# Shaping a minibinder against an RNA signal recognition particle protein

Our target was a protein designated RNA signal recognition particle, possibly a single domain of it. The site spanned a helical stretch rich in methionines and charged residues, the loop that follows it, and nearby strand residues.

The target sequence: MKKNKENYVDGFLLVVPKEKVEEYKKMAEGAKKLWLQHGALDYKECIGEDLNPKPPEGAPEIPLPRSFIEAAGAKPDETVWFSFIVFESRKHRDQVNAKVMVDMEKEMKDFKDKSMPLDIGRVFYGGFKVEVGG

The starting binder, 70 residues long: GVTEEEVKELKKELKDLAKEVGNEYVIFIVAMFVMIIQTTNPSNEEAAGALKRMIPIAREILEKKRKKEQ

Predicted structure:
Amino acid sequence: MKKNKENYVDGFLLVVPKEKVEEYKKMAEGAKKLWLQHGALDYKECIGEDLNPKPPEGAPEIPLPRSFIEAAGAKPDETVWFSFIVFESRKHRDQVNAKVMVDMEKEMKDFKDKSMPLDIGRVFYGGFKVEVGG
Amino acid sequence: GVTEEEVKELKKELKDLAKEVGNEYVIFIVAMFVMIIQTTNPSNEEAAGALKRMIPIAREILEKKRKKEQ
């Protein structure tokens, strides 16, 4: 991405029970399609894998970064997800999100019997302006 | 658009219903878009219109589930 482009990112930190990961992935594929169809530049659902890094052997004792496991409050039987959607700008993000909402409203009754494999009260969500990119 | 008072009332209702009927996908959708509008552009009329139309749909779905559980 070019330096003067004011890209914008919506970010999510969330937990999904290990036994519900495949169900979550199926729902995420639908969400990915919807955001990309309306012009999002990228859509990623990232499952946590290396969340407890150890310092190199012999390294001095210094404060370590806090883990995403701690931040998300994840239990041993839960997975942590770091997910994000990339937009051209803040304005583009607001436009795309509005169009996604309109389409989701039209399809909402199709999902009346579906359950969601995560607790909405444990989801972190926010928008981020890209200040340094490449 | 949606007012801040409308958002607060809806968040409380969705939380209470989720405890009673489980973590339904439609509750997640509405709650997520409430968060999106609140953090991005609560005055966007297209998004506000969509959210306002979602609310009665979600209430109907959740009320139907409550009847089945009686």

All structures and binding effects here were computed, and would take experiments to confirm.

At the outset, the binder's second helix lay along the site, with its third helix alongside. Every change was made in the binder, and each mutant was compared with the reference, the best design up to that point.

## 1. Positions 24, 36, 40 and 61

We began by assessing aspartate in place of Glu24, valine in place of Ile36, lysine in place of Thr40 and asparagine in place of Ile61; the mutant was predicted to underperform the starting design. Ile36 had rested against the target's Asn97 and Tyr125, Thr40 against its Arg93 and Asp94, and Ile61 against its Lys112. No reliable pose emerged, so no one change could be blamed.

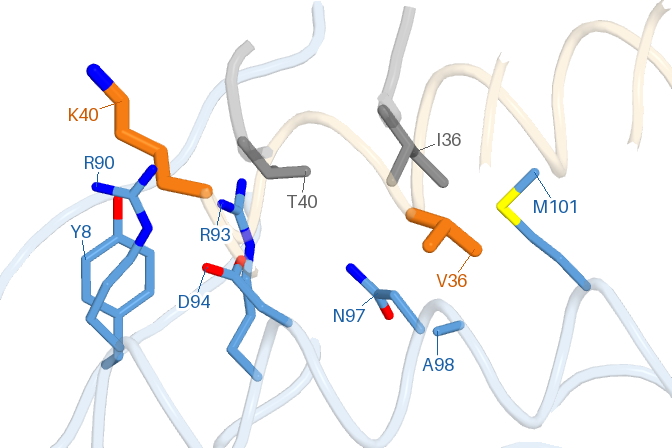
Valine in place of Ile36 and lysine in place of Thr40, laid onto the earlier pose near the target's Arg93, Asp94 and Asn97, with old side chains gray, new ones orange and target residues blue. Only one of the repeated predictions is pictured each time, with dashes for its possible hydrogen bonds; some don't hold up in repeat predictions, and the text doesn't count them.

## 2. Position 61

Following a single change, asparagine in place of Ile61, predicted binding was reduced. The pose was again uncertain. Isoleucine had leaned on the target's Lys112, and a polar amide was probably a poor substitute for that hydrocarbon surface.

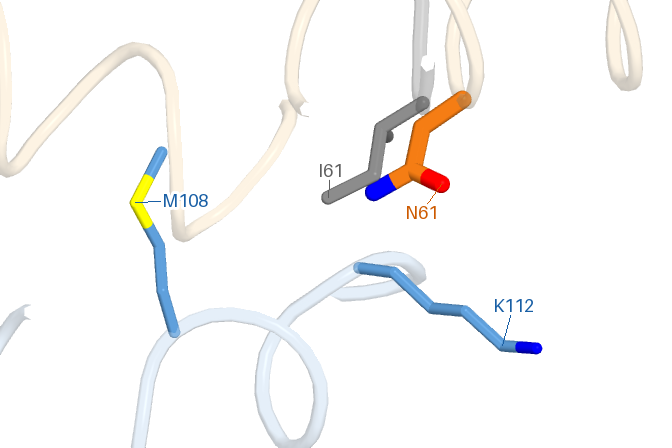
Asparagine in place of Ile61, laid onto the earlier pose beside the target's Met108 and Lys112.

## 3. Positions 29, 53 and 58

With alanine in place of Ile29, glutamate in place of Arg53 and glycine in place of Ala58, the target was expected to find the binder a looser partner. Ile29 had touched the target's Met104, and Arg53 had formed a salt bridge with its Glu105. Charge repulsion, lost packing or a glycine-weakened helix could each have contributed, but the mutant gave no dependable pose.

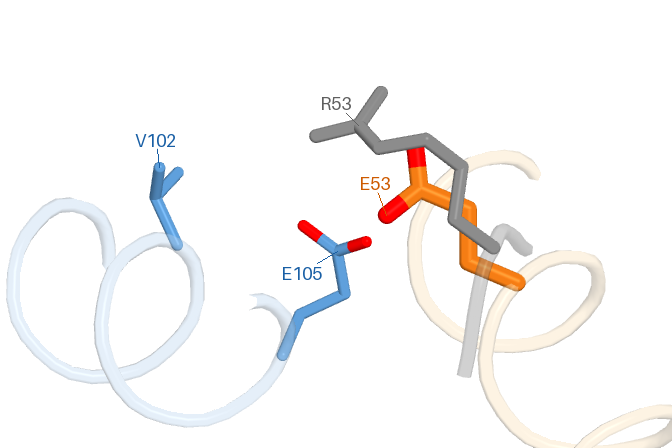
Glutamate in place of Arg53, laid onto the earlier pose near the target's Val102 and Glu105.

## 4. Position 25

Phenylalanine in place of Tyr25 yielded a binder computed to be about equivalent to the reference. The ring still met the target's Met27, Phe111, Lys114 and Met116, and the backbone hydrogen bond to Lys114 survived. The hydroxyl apparently added little, and we kept the starting design.

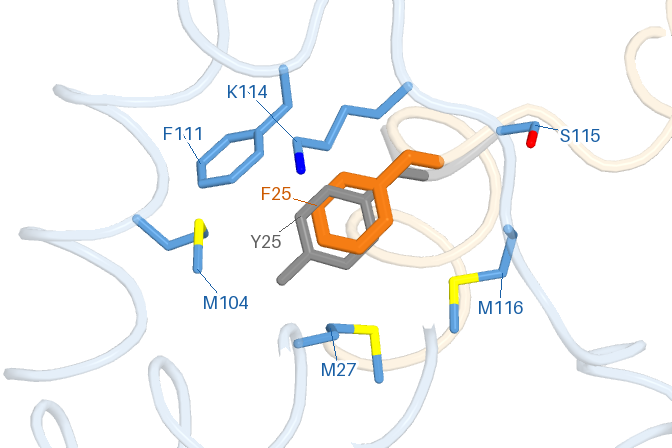
Phenylalanine in place of Tyr25, among the target's Met27, Phe111, Lys114 and Met116.

## 5. Position 54

We assessed tryptophan in place of Met54, and the mutant underperformed the reference in the prediction. Methionine had nestled among the target's Met101, Met104, Glu105 and Met108. A large, rigid ring probably could not fit where that flexible chain had, though no trustworthy pose was available to check.

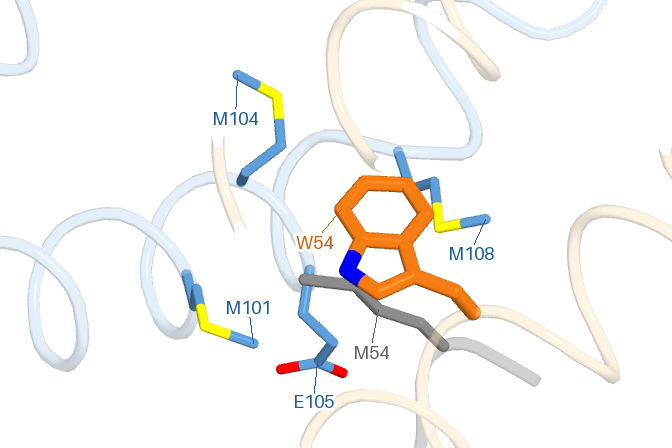
Tryptophan in place of Met54, laid onto the earlier pose against the target's Met101, Met104, Glu105 and Met108.

## 6. Positions 23, 25, 40 and 64

Following the introduction of serine in place of Asn23, arginine in place of Tyr25, serine in place of Thr40 and glutamate in place of Lys64, predicted binding was greatly enhanced. Arg25 gave up tyrosine's contact with the target's Met27 and its backbone bond to Lys114, but made a salt bridge to Glu107 while still lying along Phe111, Lys114 and Met116. Arginine can do both because its charge tips a long hydrocarbon stem.

Ser23 exchanged a backbone bond with the target's Met116 for a hydrogen bond to Asp113 and contact with Phe111, while the binder's Glu24 now bonded to the Met116 backbone. Ser40 only grazed the target, and Glu64 had no lasting contact. The new polar network was a plausible cause, though no change was isolated. This mutant became the reference.

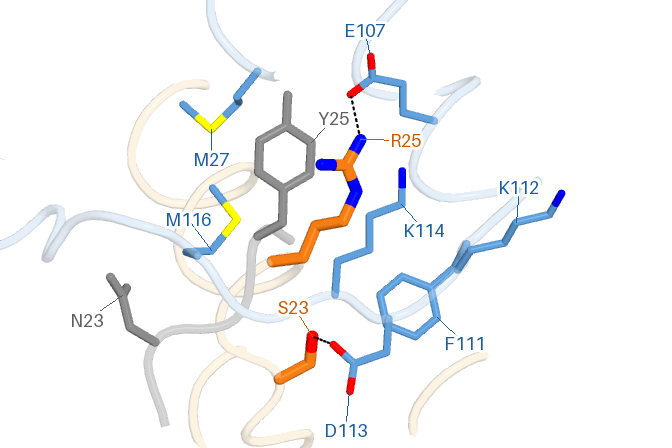
Arginine in place of Tyr25 and serine in place of Asn23, near the target's Glu107, Phe111, Asp113 and Met116.

## 7. Position 33

With tyrosine in place of Phe33, the target was expected to find the binder a tighter partner. The ring stayed against the target's Met101, Met104 and Glu105, and the added hydroxyl could explain the gain, since a hydrogen bond to Glu105 appeared with the packing intact. We carried Tyr33 forward.

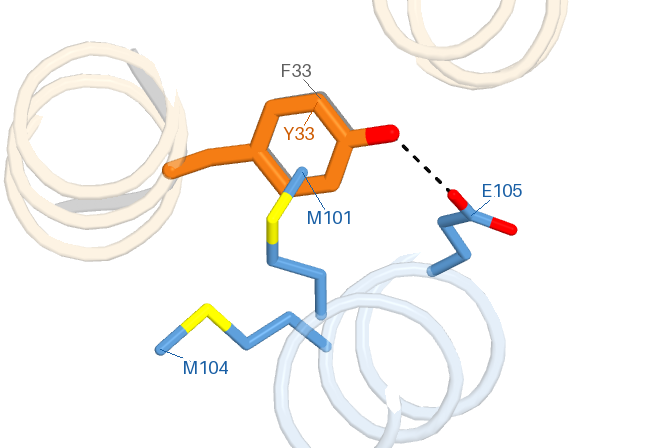
Tyrosine in place of Phe33, beside the target's Met101, Met104 and Glu105.

## 8. Positions 23, 33 and 57

Aspartate in place of Ser23, tryptophan in place of Tyr33 and asparagine in place of Ile57 yielded a far looser binder in the model. Its placement was uncertain. Aspartate may have repelled the target's Asp113, tryptophan lacked the hydroxyl for Glu105, and asparagine was polar where isoleucine had covered Glu105, Met108 and Lys109.

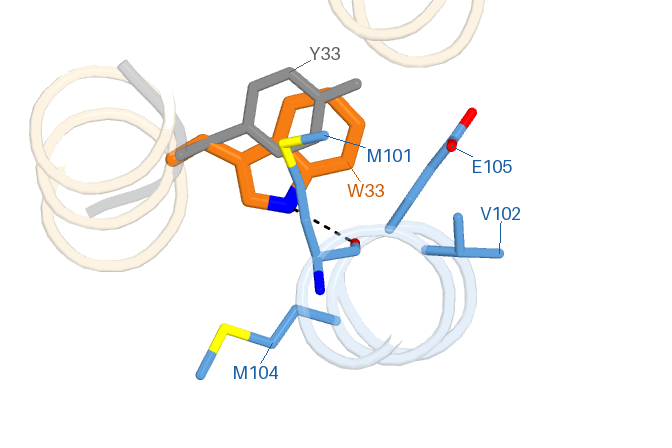
Tryptophan in place of Tyr33, with the target's Met101, Met104 and Glu105.

## 9. Positions 24, 25 and 57

We assessed isoleucine in place of Glu24, alanine in place of Arg25 and methionine in place of Ile57; the mutant was predicted to fall far short of the reference. No convincing pose was found. Alanine could not form the salt bridge to the target's Glu107, but Glu24's bond to Met116 and Ile57's fit against Met108 were also at stake.

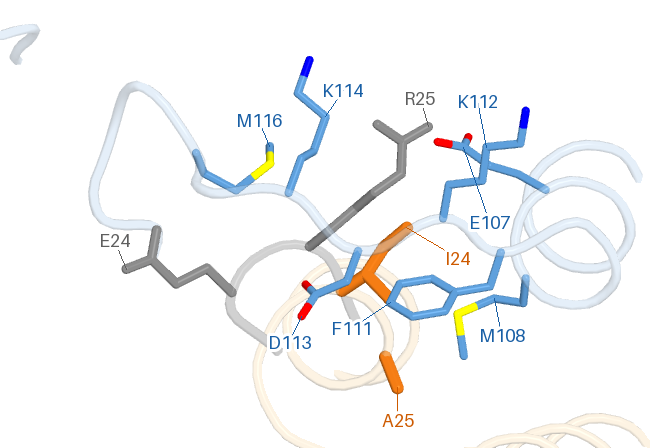
Alanine in place of Arg25 and isoleucine in place of Glu24, laid onto the earlier pose near the target's Glu107, Lys114 and Met116.

## 10. Position 15

Following the introduction of valine in place of Lys15, computed binding was essentially unaltered. Neither side chain, on the binder's first helix, kept in touch with the target, which probably explained the indifference. Lys15 stayed.

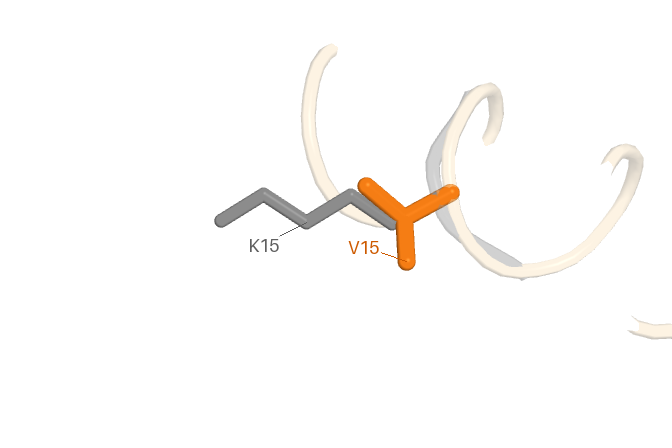
Valine in place of Lys15, with no target residue close enough to draw.

## 11. Positions 33, 36 and 57

With histidine in place of Tyr33 and valine in place of both Ile36 and Ile57, the target was expected to find the binder a much looser partner. His33 bonded to the backbone of the target's Met101, but lost the Glu105 hydrogen bond and the Met104 contact. Val36 no longer reached Asn97 or Met104, nor Val57 Glu105, and the binder's Ser23 let go of Asp113. Together, the smaller side chains seemed to underfill the interface.

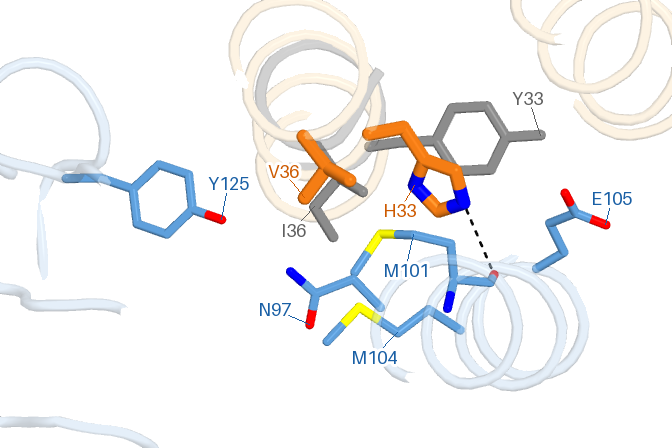
Histidine in place of Tyr33 and valine in place of Ile36, near the target's Asn97, Met101, Met104 and Glu105.

## 12. Positions 39, 42 and 61

Serine in place of Thr39, methionine in place of Pro42 and valine in place of Ile61 yielded a binder predicted to be tighter. Proline had made no steady contact, whereas Met42 reached from its loop to the target's Met101, plausibly burying more nonpolar surface. Ser39 lost the target's Tyr125 but kept the hydrogen bonds to Arg90 and Arg93. Val61, still hydrophobic, retained contact with Met108 and Phe111, and the binder's Asn41 gained a backbone bond to Asp94. Credit could not be divided, and all three changes entered the reference.

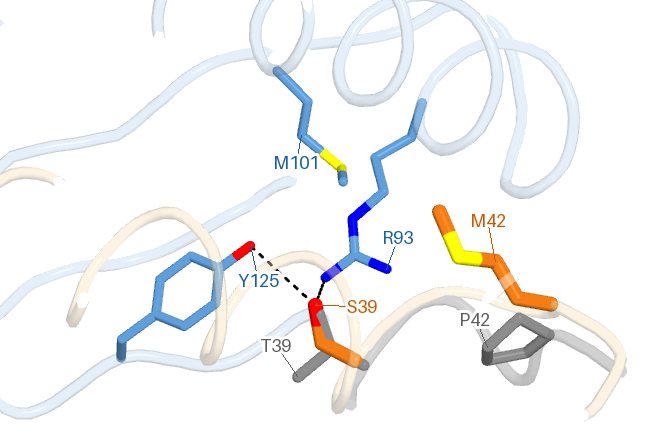
Serine in place of Thr39 and methionine in place of Pro42, with the target's Arg93, Met101 and Tyr125.

## 13. Positions 23, 25 and 26

We assessed glutamate in place of Ser23, serine in place of Arg25 and alanine in place of Val26; the modelled mutant badly underperformed the reference. It had no reliable pose. Glutamate may have put like charge near the target's Asp113, serine could not replace the Glu107 salt bridge, and alanine offered less to Met108 and Phe111 than valine had.

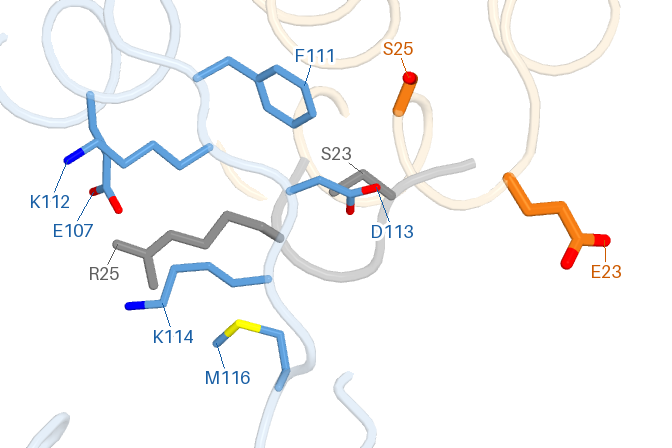
Serine in place of Arg25 and glutamate in place of Ser23, laid onto the earlier pose near the target's Glu107, Phe111 and Asp113.

## 14. Positions 15, 33 and 35

Following the introduction of alanine in place of Lys15, valine in place of Tyr33 and isoleucine in place of Met35, predicted binding was sharply reduced. The pose shifted, and Val33 reached only the target's Met101, losing Met104 and Glu105. Ile35 still met the target's Tyr125 and position 15 remained out of contact, so the missing tyrosine was the likeliest cause.

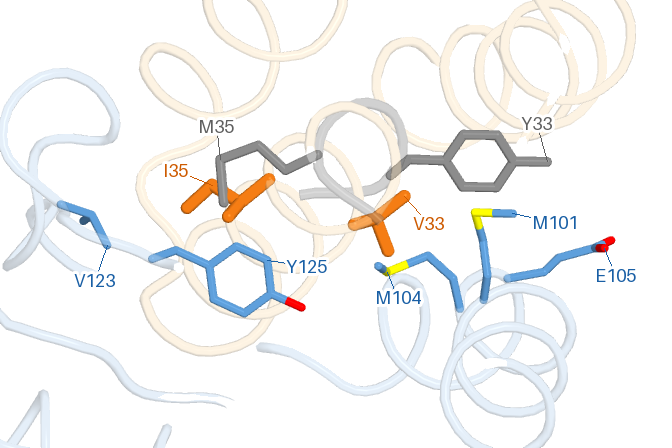
Valine in place of Tyr33 and isoleucine in place of Met35, near the target's Met101, Met104, Glu105 and Tyr125.

## 15. Positions 25, 39 and 41

With lysine in place of Arg25, aspartate in place of Ser39 and phenylalanine in place of Asn41, the target was expected to find the binder a far looser partner. Despite its positive charge, Lys25 made no salt bridge to the target's Glu107 and merely brushed the loop. Asp39 lost the bonds to Arg90 and Arg93, and Phe41 traded the backbone bond to Asp94 for contact with Asp94 and Ala98. The binder's second helix thus seemed to lose its anchoring at both ends.

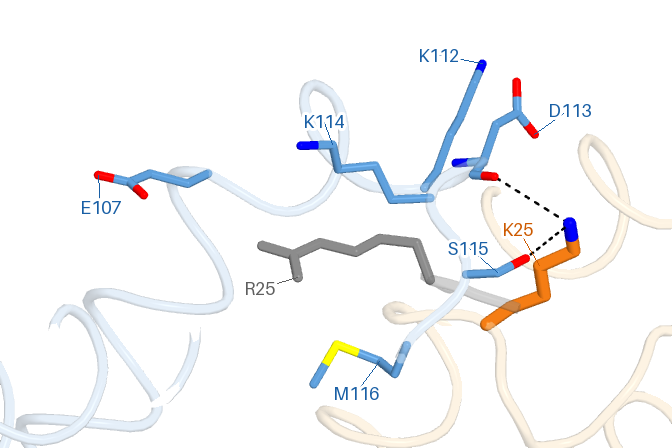
Lysine in place of Arg25, near the target's Glu107, Asp113 and Lys114.

## 16. Positions 24, 28, 31 and 40

Lysine in place of Glu24, leucine in place of Phe28, glycine in place of Ala31 and histidine in place of Ser40 yielded a much looser binder in the calculation. Lys24 lost the bond to the backbone of the target's Met116, Leu28 no longer reached Met116, and Gly31 scarcely met Ile120. New contacts, including a hydrogen bond from His40 to the target's Asn97, apparently did not compensate.

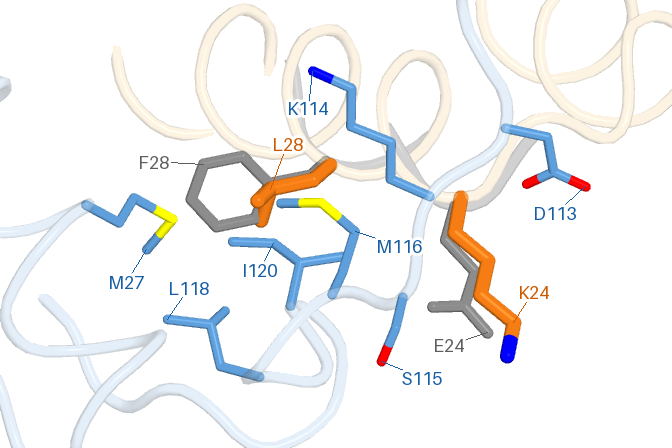
Leucine in place of Phe28 and lysine in place of Glu24, beside the target's Met116, Leu118 and Ile120.

## 17. Positions 23, 37 and 53

We assessed tyrosine in place of Ser23, methionine in place of Ile37 and lysine in place of Arg53; the mutant was predicted to trail the reference by a wide margin. The original residues had engaged the target's Asp113, Met101 and Glu105, respectively. Tyrosine may have been too bulky beside the target's loop, but without a credible pose the cause stayed open.

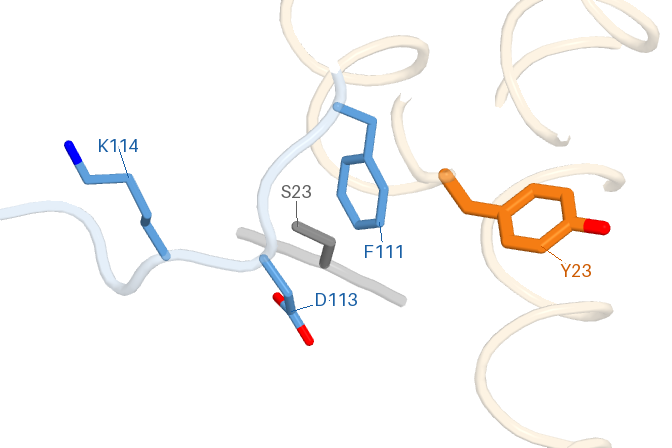
Tyrosine in place of Ser23, laid onto the earlier pose near the target's Phe111, Asp113 and Lys114.

## 18. Position 53

Following a single change, phenylalanine in place of Arg53, computed binding was greatly reduced. No dependable pose remained. An uncharged ring could not form the salt bridge to the target's Glu105, which suggested that this pairing mattered. The earlier glutamate and lysine mutants had also fared poorly, though each carried other changes.

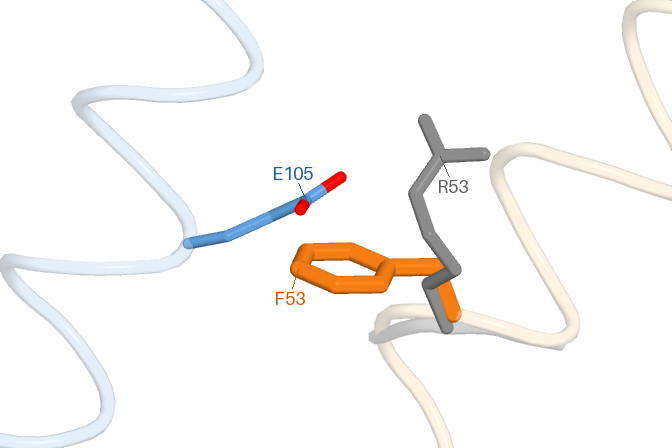
Phenylalanine in place of Arg53, laid onto the earlier pose beside the target's Glu105.

## 19. Positions 39, 41 and 68

With asparagine in place of Ser39, aspartate in place of Asn41 and alanine in place of Lys68, the target was expected to find the binder a practically unchanged partner. Asn39 lost serine's additional bond to the target's Arg93 and picked up contact with Tyr125, while position 68 stayed out of contact. The backbone bonds to Arg90, Arg93 and Asp94 all persisted, which may explain the tolerance. We kept the reference.

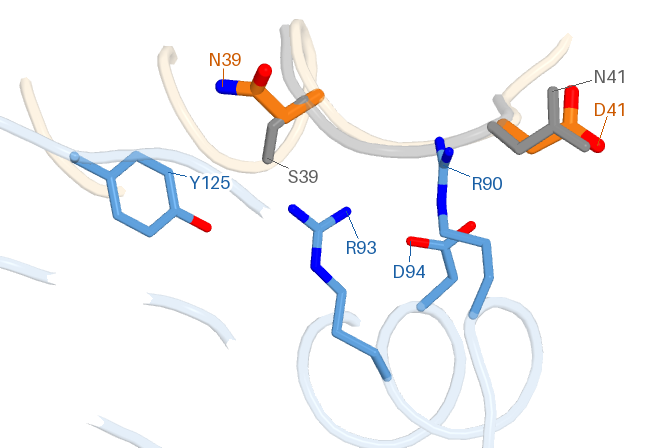
Asparagine in place of Ser39 and aspartate in place of Asn41, with the target's Arg90, Arg93, Asp94 and Tyr125.

## What this target wanted

The best design was mutant 12, which also carried the changes from mutants 6 and 7. It was predicted to bind far better than the starting design, with a confidently modelled interface.

Its sequence: GVTEEEVKELKKELKDLAKEVGSERVIFIVAMYVMIIQSSNMSNEEAAGALKRMIPIAREVLEEKRKKEQ

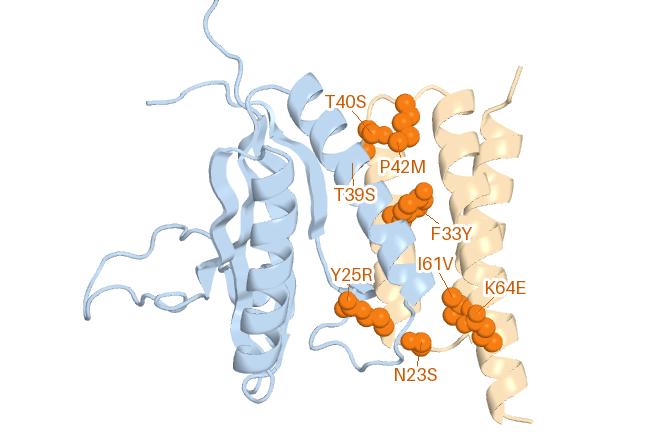
The final complex, with the target pale blue, the binder pale orange and side chains that differ from the start shown as orange spheres.

The predictions favored a hydrophobic core with polar anchors around it. The clearest evidence concerned the target's Glu105, held by the binder's Tyr33 and Arg53. At one end of the binder's second helix, the favored set was a small Ser23 for the target's Asp113, Glu24 for the Met116 backbone and Arg25 for Glu107. At the other, positions 39 and 41 accepted some small polar alternatives when their backbone bonds survived.

In the core, the predictions favored a flexible Met54 and a nonpolar residue at 61. With support only from combined changes, they also favored Phe28, Ile36, Met42 and Ile57 against the target's methionines.

They argued against tryptophan at 54, asparagine at 61 and phenylalanine at 53. Less directly, they also disfavored acidic or bulky residues at 23, giving up Arg25 even for lysine, and shrinking the side chains that filled the core.